# Nanobody variants against a bacterial DUF5615 domain-containing protein

Target, a DUF5615 domain-containing protein from Bacteria: MKFLIDAQLPMRIASLLENLGCDVIHTKNLPLKNATPDSEINKLSILEQRIVITKDKDFLDSFLIKQEPYKLLLITTGNISNKQIEQLFLQNITQIIELFLTYDFLEMTRDSLIIH

Starting nanobody (VHH), numbered sequentially along the chain: EVQLLESGGGLVQPGGSLRLSCAASGFTFEVYIMSWVRQAPGKGPEWVSGIIMFNGKTYYADSVQGRFTISRDNSKNTLYLQMNSLRAEDTAVYYCARVGPLGFMDDWENIIIDSRGQGTLVTVSS

The two are predicted to dock like this:
Amino acid sequence: MKFLIDAQLPMRIASLLENLGCDVIHTKNLPLKNATPDSEINKLSILEQRIVITKDKDFLDSFLIKQEPYKLLLITTGNISNKQIEQLFLQNITQIIELFLTYDFLEMTRDSLIIH
Amino acid sequence: EVQLLESGGGLVQPGGSLRLSCAASGFTFEVYIMSWVRQAPGKGPEWVSGIIMFNGKTYYADSVQGRFTISRDNSKNTLYLQMNSLRAEDTAVYYCARVGPLGFMDDWENIIIDSRGQGTLVTVSS
Repeated sequence: MKFLIDAQLPMRIASLLENLGCDVIHTKNLPLKNATPDSEINKLSILEQRIVITKDKDFLDSFLIKQEPYKLLLITTGNISNKQIEQLFLQNITQIIELFLTYDFLEMTRDSLIIH
Repeated sequence: EVQLLESGGGLVQPGGSLRLSCAASGFTFEVYIMSWVRQAPGKGPEWVSGIIMFNGKTYYADSVQGRFTISRDNSKNTLYLQMNSLRAEDTAVYYCARVGPLGFMDDWENIIIDSRGQGTLVTVSS
């Protein structure tokens, strides 16, 4: 399973997924790093069939309208620490992976994992 | 309900080989970390081997490295342990185990097992 992680999210999320045997790109490792346009993220997602993980609701708009990215995990936890996001992700990681075998769009809040 | 059923145990001479199987059901096998754990008579449980999802990377206890091979077949929901060059100290009940979501974050000796089978007995004796 392949992922593309938005630069606003911690690098440790990439490490957690890699430890499970996933193929992961973090946008900080791309040439433009944090300045990588949403269009380039969506292009890479489609080309390589990478699930995009992001806090940016602009990806929701493009997903609903253009079906870009390939698949989407939207993080809507609000303003919490990186440690808290990492712990929440760790608690849900197996379920997230299992659901992406069937579904294309998930949302992770502070309290729940929502299937769209 | 999660079910794990081990098979393939038996009596074998030192230097011999056995292949253990674990039939899994009641969960999405391919997205779980799987492990073999053994318990020798009069001893506590010992981690033997583990295999992660997707890329299938394998890990072994030092005591079995180079002799045992863990594998999985996701199309058959089956975990395997190929045991070669068996020794008397390998005599144990072998358990197939599913690793819980939080257990992988530490190390294999401190894994959290959320489900295991009833085990299969391996006896290595002249």

All structures and effects on binding described here were predicted by a model, and none was measured.

## 1. N55→D

N55→D, in the binder's CDR2, was computed to be strongly unfavorable, and the starting design remained the parent sequence. N55 had rested against target G21, whereas with aspartate the model could not place the nanobody reliably. The two side chains are nearly the same size, so the likely problem was a negative charge beside a glycine, which offers nothing to compensate it.

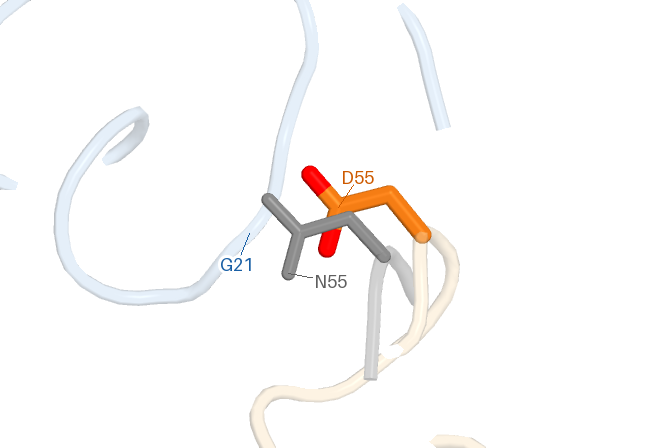
N55→D beside target G21, with the old side chain in gray, the new one in orange and target residues in blue. Dashes in these pictures mark polar contacts in a single prediction; the text goes by what most predictions agree on, which may be fewer bonds.

## 2. F54→L

The modelled interaction got stronger with F54→L in CDR2, and this design became the parent sequence. Phenylalanine had reached target M1, G21, C22 and I97. Leucine kept G21 and I97, gave up M1 and C22, and picked up L20, while the neighboring binder residue M53 lost its contacts with target L20 and I97. A smaller aliphatic side chain may fit between those two hydrophobic residues better than a rigid ring.

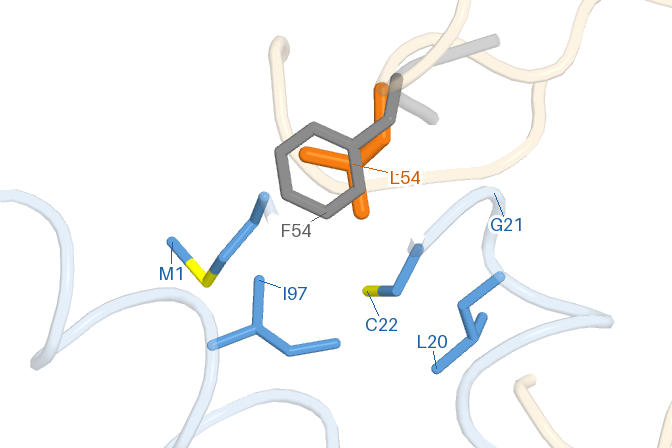
F54→L with target M1, L20, G21, C22 and I97.

## 3. M105→H

In CDR3, M105→H was computed to be roughly neutral and was not kept. Methionine only grazed target N19 in the parent sequence, and histidine did the same. With neither side chain much engaged, there was apparently little to gain or lose in the exchange.

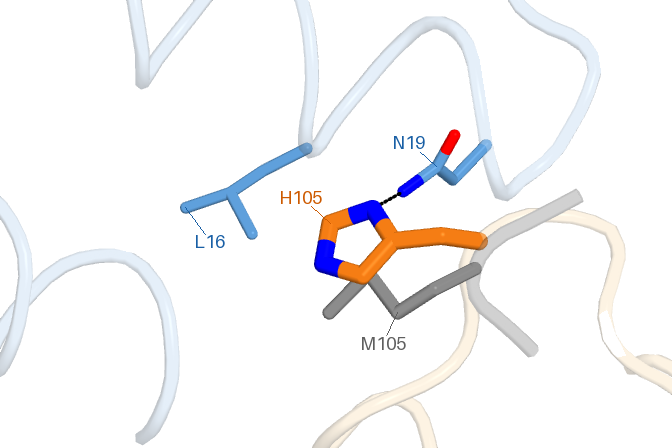
M105→H with target L16 and N19.

## 4. L54→V

Shortening the CDR2 leucine with L54→V made the modelled interaction weaker, so leucine stayed. Valine still lay against target L20 and G21 but no longer reached I97. Both phenylalanine and leucine had made that contact, which suggests that position 54 needs enough length to span from the G21 loop to the helix carrying I97.

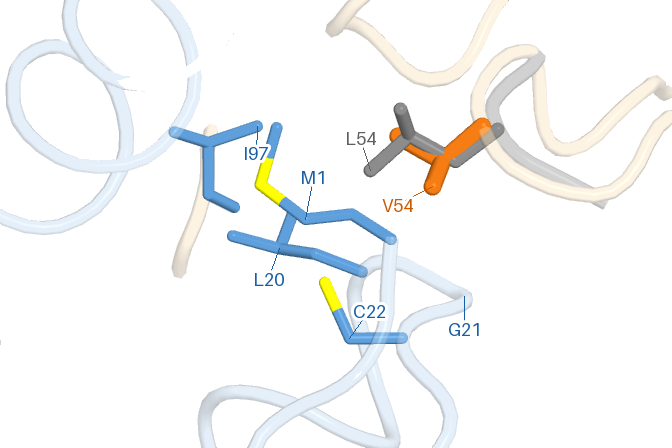
L54→V with target M1, L20, G21, C22 and I97.

## 5. I52→F

I52→F, also in CDR2, was computed to be unfavorable and was dropped. Isoleucine had only brushed target N19, L20 and G21, and phenylalanine made fuller contact with L20 and G21. However, binder L54 and N55 both stopped packing against G21, with N55 forming a hydrogen bond to its backbone instead. The ring probably gained its own contacts by crowding its neighbors.

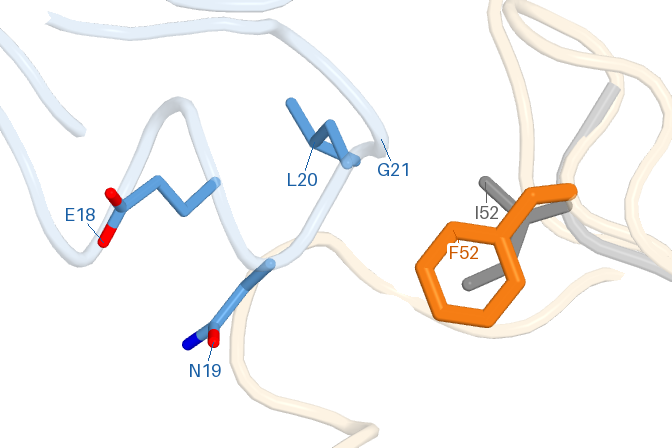
I52→F with target E18, N19, L20 and G21.

## 6. M53→P

The CDR2 mutation M53→P was computed to be favorable and was carried forward. Methionine had no consistent contact with the target in the parent sequence, while proline sat against target L20. A backbone-to-backbone hydrogen bond also appeared between binder L54 and target L20, and binder M105 settled onto target N19. Proline restricts the backbone, so it may have held CDR2 in a shape suited to that hydrogen bond.

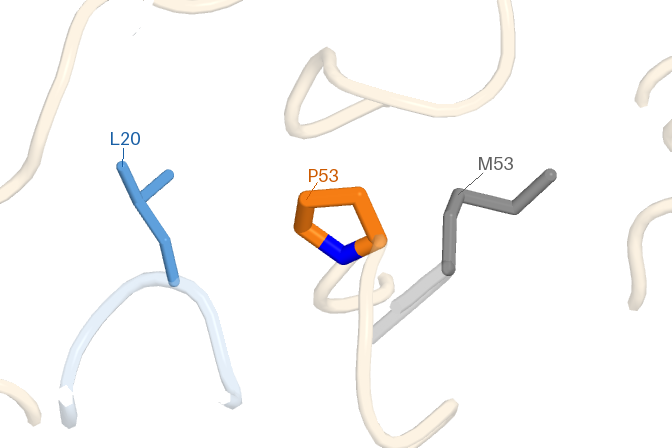
M53→P beside target L20.

## 7. Y32→R

With Y32→R in CDR1, the modelled interaction got weaker, and the parent sequence was unchanged. Arginine contacted target T94 as tyrosine had, although binder M105 lost its contact with target N19 elsewhere in the interface. A flexible, charged side chain may be a poor substitute for an aromatic ring against this part of the target helix.

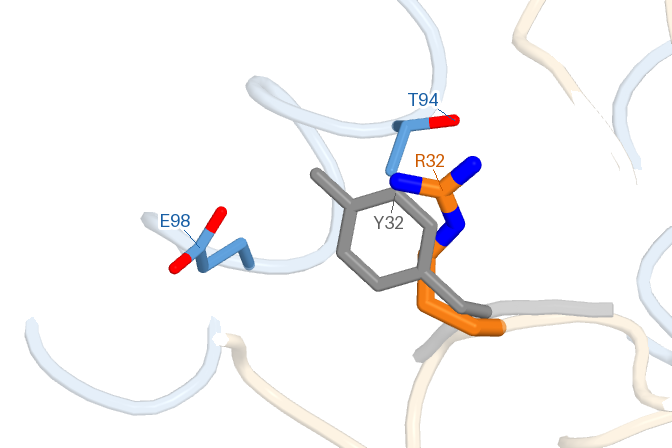
Y32→R with target T94 and E98.

## 8. M105→T

M105→T in CDR3 left the modelled interaction about as strong as before, and methionine was retained. Methionine now lay against target N19, whereas threonine made no lasting contact. The hydrogen bond from the backbone of binder G103 to N19 also disappeared. These losses might have been expected to cost something, so the contacts did not explain the neutral result.

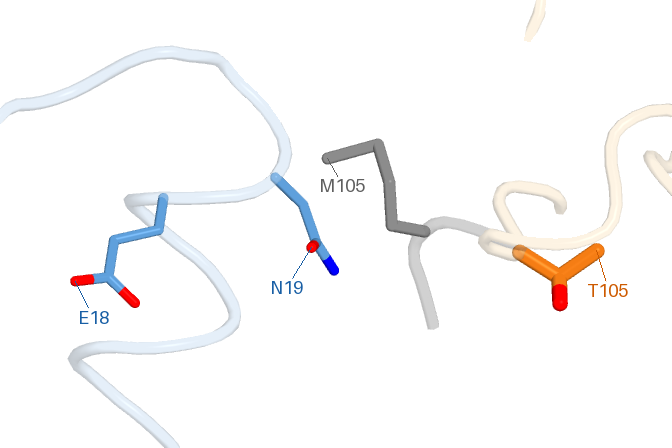
M105→T with target E18 and N19.

## 9. M105→I

At the same position, M105→I was computed to be favorable and entered the parent sequence. Isoleucine leaned on target N19 just as methionine had, so no new contact accounted for the gain. One possibility is that a hydrophobic side chain with less flexibility than methionine steadied this part of CDR3. Branching alone seemed insufficient, because threonine is also β-branched and had brought no benefit.

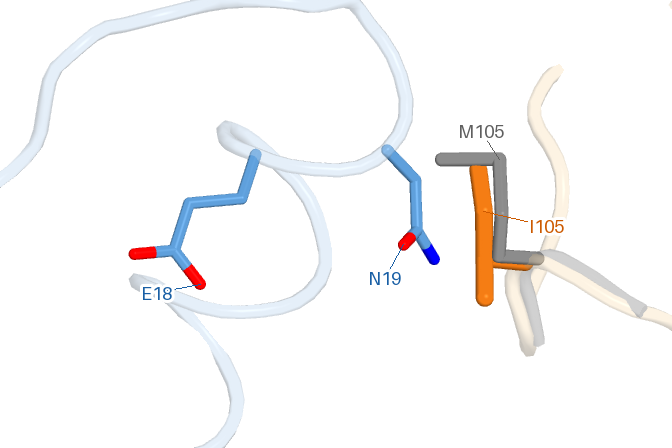
M105→I with target E18 and N19.

## 10. I52→S

The modelled interaction got much weaker with I52→S in CDR2, and the mutation was discarded. Isoleucine had been in contact with target L20, and serine traded that for a hydrogen bond to the backbone of target N19. In the binder's CDR3, P101 lost its contact with target I93, and L102 lost its backbone hydrogen bond to N19. The new polar bond apparently could not make up for the missing hydrophobic packing and the loosened CDR3.

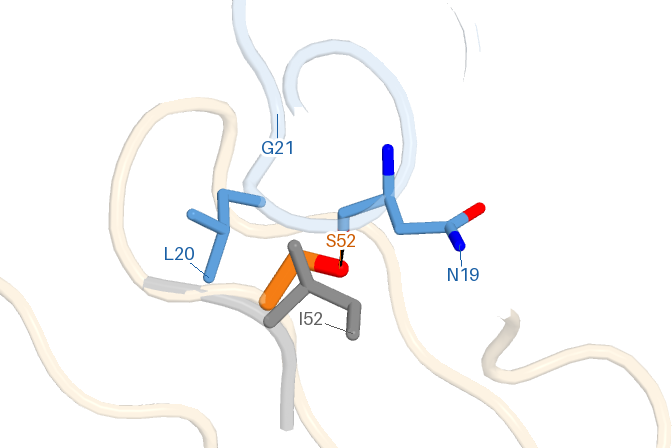
I52→S with target N19, L20 and G21.

## 11. L102→P

L102→P in CDR3 was computed to be strongly unfavorable, so leucine was kept. The leucine backbone had formed a hydrogen bond with target N19. Proline lost this bond and only skimmed target L90, and binder P101 came away from target I93. Proline has no backbone NH to donate and may also have bent the loop, in contrast to its favorable computed effect at position 53.

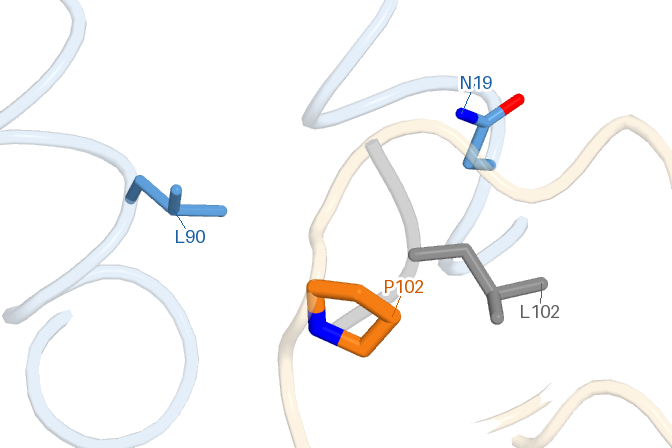
L102→P with target N19 and L90.

## 12. I105→N

I105→N in CDR3 greatly weakened the modelled interaction and was not adopted. Asparagine made only marginal contact with target N19, where isoleucine had packed, and binder L102 and G103 both lost their backbone hydrogen bonds to N19. New contacts of binder L102 with target L90 and binder F104 with N19 did not compensate. Isoleucine probably supported a loop shape that asparagine could not, though polarity alone is a doubtful explanation, since histidine and threonine had each matched methionine.

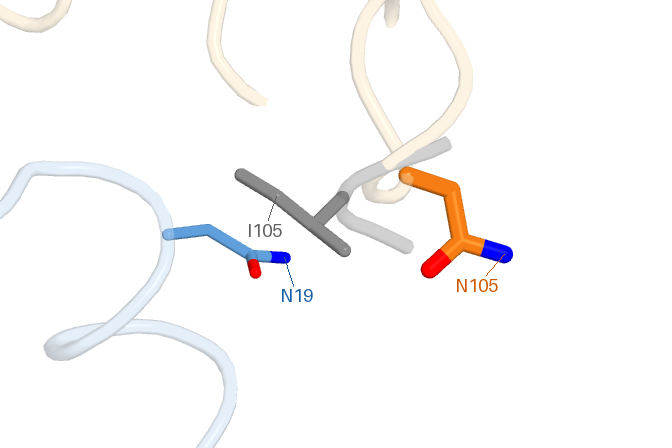
I105→N beside target N19.

## 13. Y32→L

In CDR1, Y32→L was computed to be strongly unfavorable, and tyrosine stayed in the parent sequence. Leucine still touched target T94, so the contacts did not reveal the cause. Since arginine had also kept that contact and still fallen short, tyrosine may contribute through its broad ring or by supporting the binder's own loops.

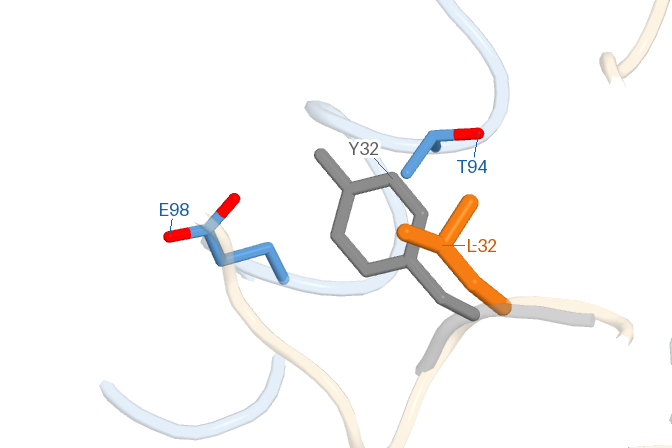
Y32→L with target T94 and E98.

## 14. V31→Q

The neighboring CDR1 mutation V31→Q made the modelled interaction much weaker and was set aside. Valine had nestled among I97, E98 and L101 on the target helix. With glutamine, no dependable binding arrangement was predicted, so the new contacts could not be read. A longer, polar side chain probably did not fit a snug and largely hydrophobic spot.

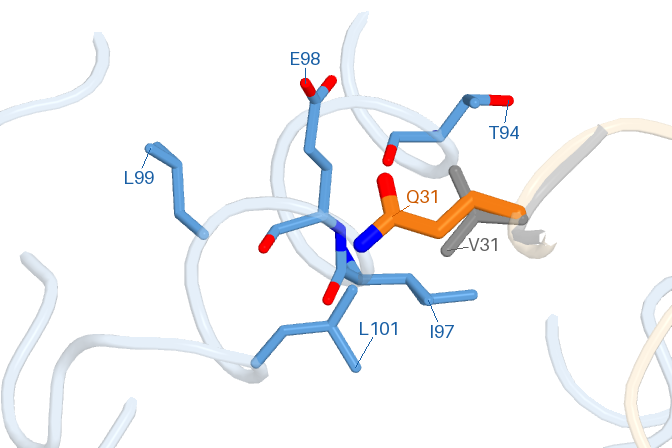
V31→Q, with the variant laid onto the parent sequence's pose, near target T94, I97, E98, L99 and L101.

## 15. I52→W

I52→W in CDR2 was computed to be highly unfavorable, leaving the parent sequence as it was. Isoleucine had lain against target L20, while the tryptophan design could not be positioned on the target with confidence. Steric crowding was the likely cause. Together with phenylalanine and serine, this pointed to a site that suits a medium-sized aliphatic residue better than either a ring or a small polar group.

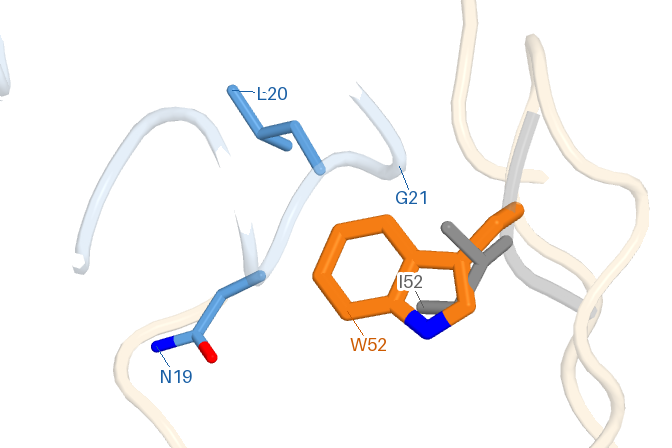
I52→W with target N19, L20 and G21.

## 16. L102→R

The modelled interaction became far weaker with L102→R in CDR3, and the mutation was not carried forward. As with proline, the backbone hydrogen bond to target N19 was lost and the new residue made only glancing contact with target L90. Binder V31 gained a contact with target T94, which did not offset this. Arginine does have a backbone NH, so the bond seemed to depend also on the side chain helping to position the loop.

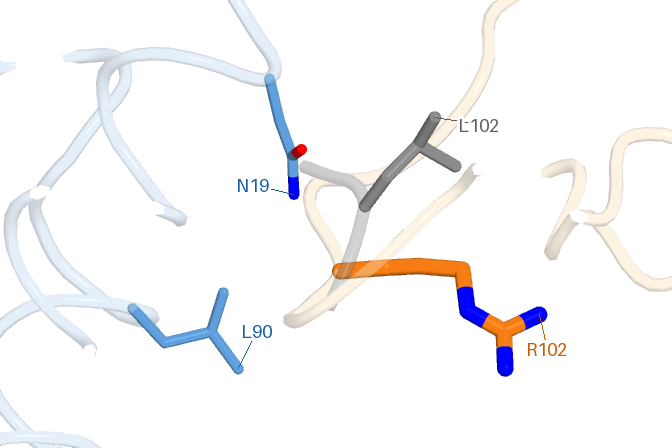
L102→R with target N19 and L90.

## 17. G103→V

G103→V in CDR3 was computed to be favorable and was kept. Glycine had contributed a backbone hydrogen bond to target N19. Valine preserved that bond and added side-chain contact with target L90. The gain plausibly came from covering more hydrophobic surface without disturbing the backbone, and replacing glycine may also have made the loop less mobile.

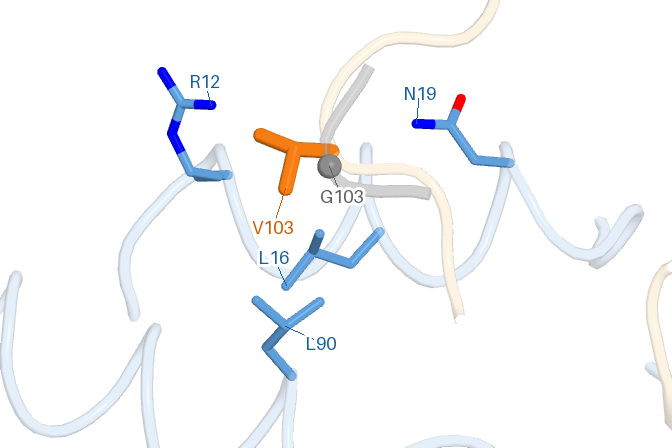
G103→V with target R12, L16, N19 and L90.

## Final sequence and what the predictions favor

Design 17 was the best overall. It carried M53→P + F54→L + G103→V + M105→I, its interface was predicted with confidence, and its modelled interaction was much stronger than that of the starting design.

Final nanobody: EVQLLESGGGLVQPGGSLRLSCAASGFTFEVYIMSWVRQAPGKGPEWVSGIIPLNGKTYYADSVQGRFTISRDNSKNTLYLQMNSLRAEDTAVYYCARVGPLVFIDDWENIIIDSRGQGTLVTVSS

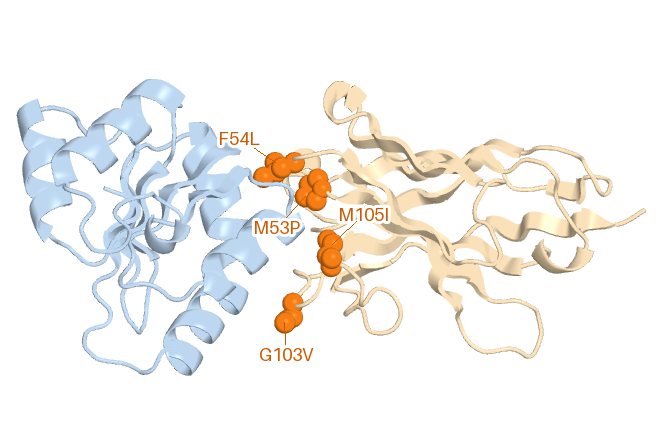
The whole final complex, with the target in pale blue, the binder in pale orange and the side chains that differ from the start as orange spheres.

The predictions favor a binder that covers the target's hydrophobic L20, L90, I93 and I97 with compact nonpolar side chains, while its backbone forms hydrogen bonds to target N19 and L20. In CDR2, that means isoleucine at 52 and proline at 53 against L20, followed by a leucine at 54 that is long enough to reach I97. In CDR3, it means leucine at 102 and valine at 103, both bonded through the backbone to N19, with the valine also covering L90. Isoleucine is preferred at 105, beside N19.

In CDR1, the predictions favor a small hydrophobic residue at 31 against target I97 and E98, and tyrosine at 32 against target T94. Binder T28, E30, I33 and P101 also contacted the target, but they were never varied, so their preferences are unknown.

The predictions argue against aromatic rings or serine at binder position 52, shortening 54 to valine, a negative charge at 55, a longer polar side chain at 31, and arginine or leucine at 32. They also disfavor proline or arginine at 102 and asparagine at 105, each of which cost CDR3 the hydrogen bond between the backbone at 102 and target N19.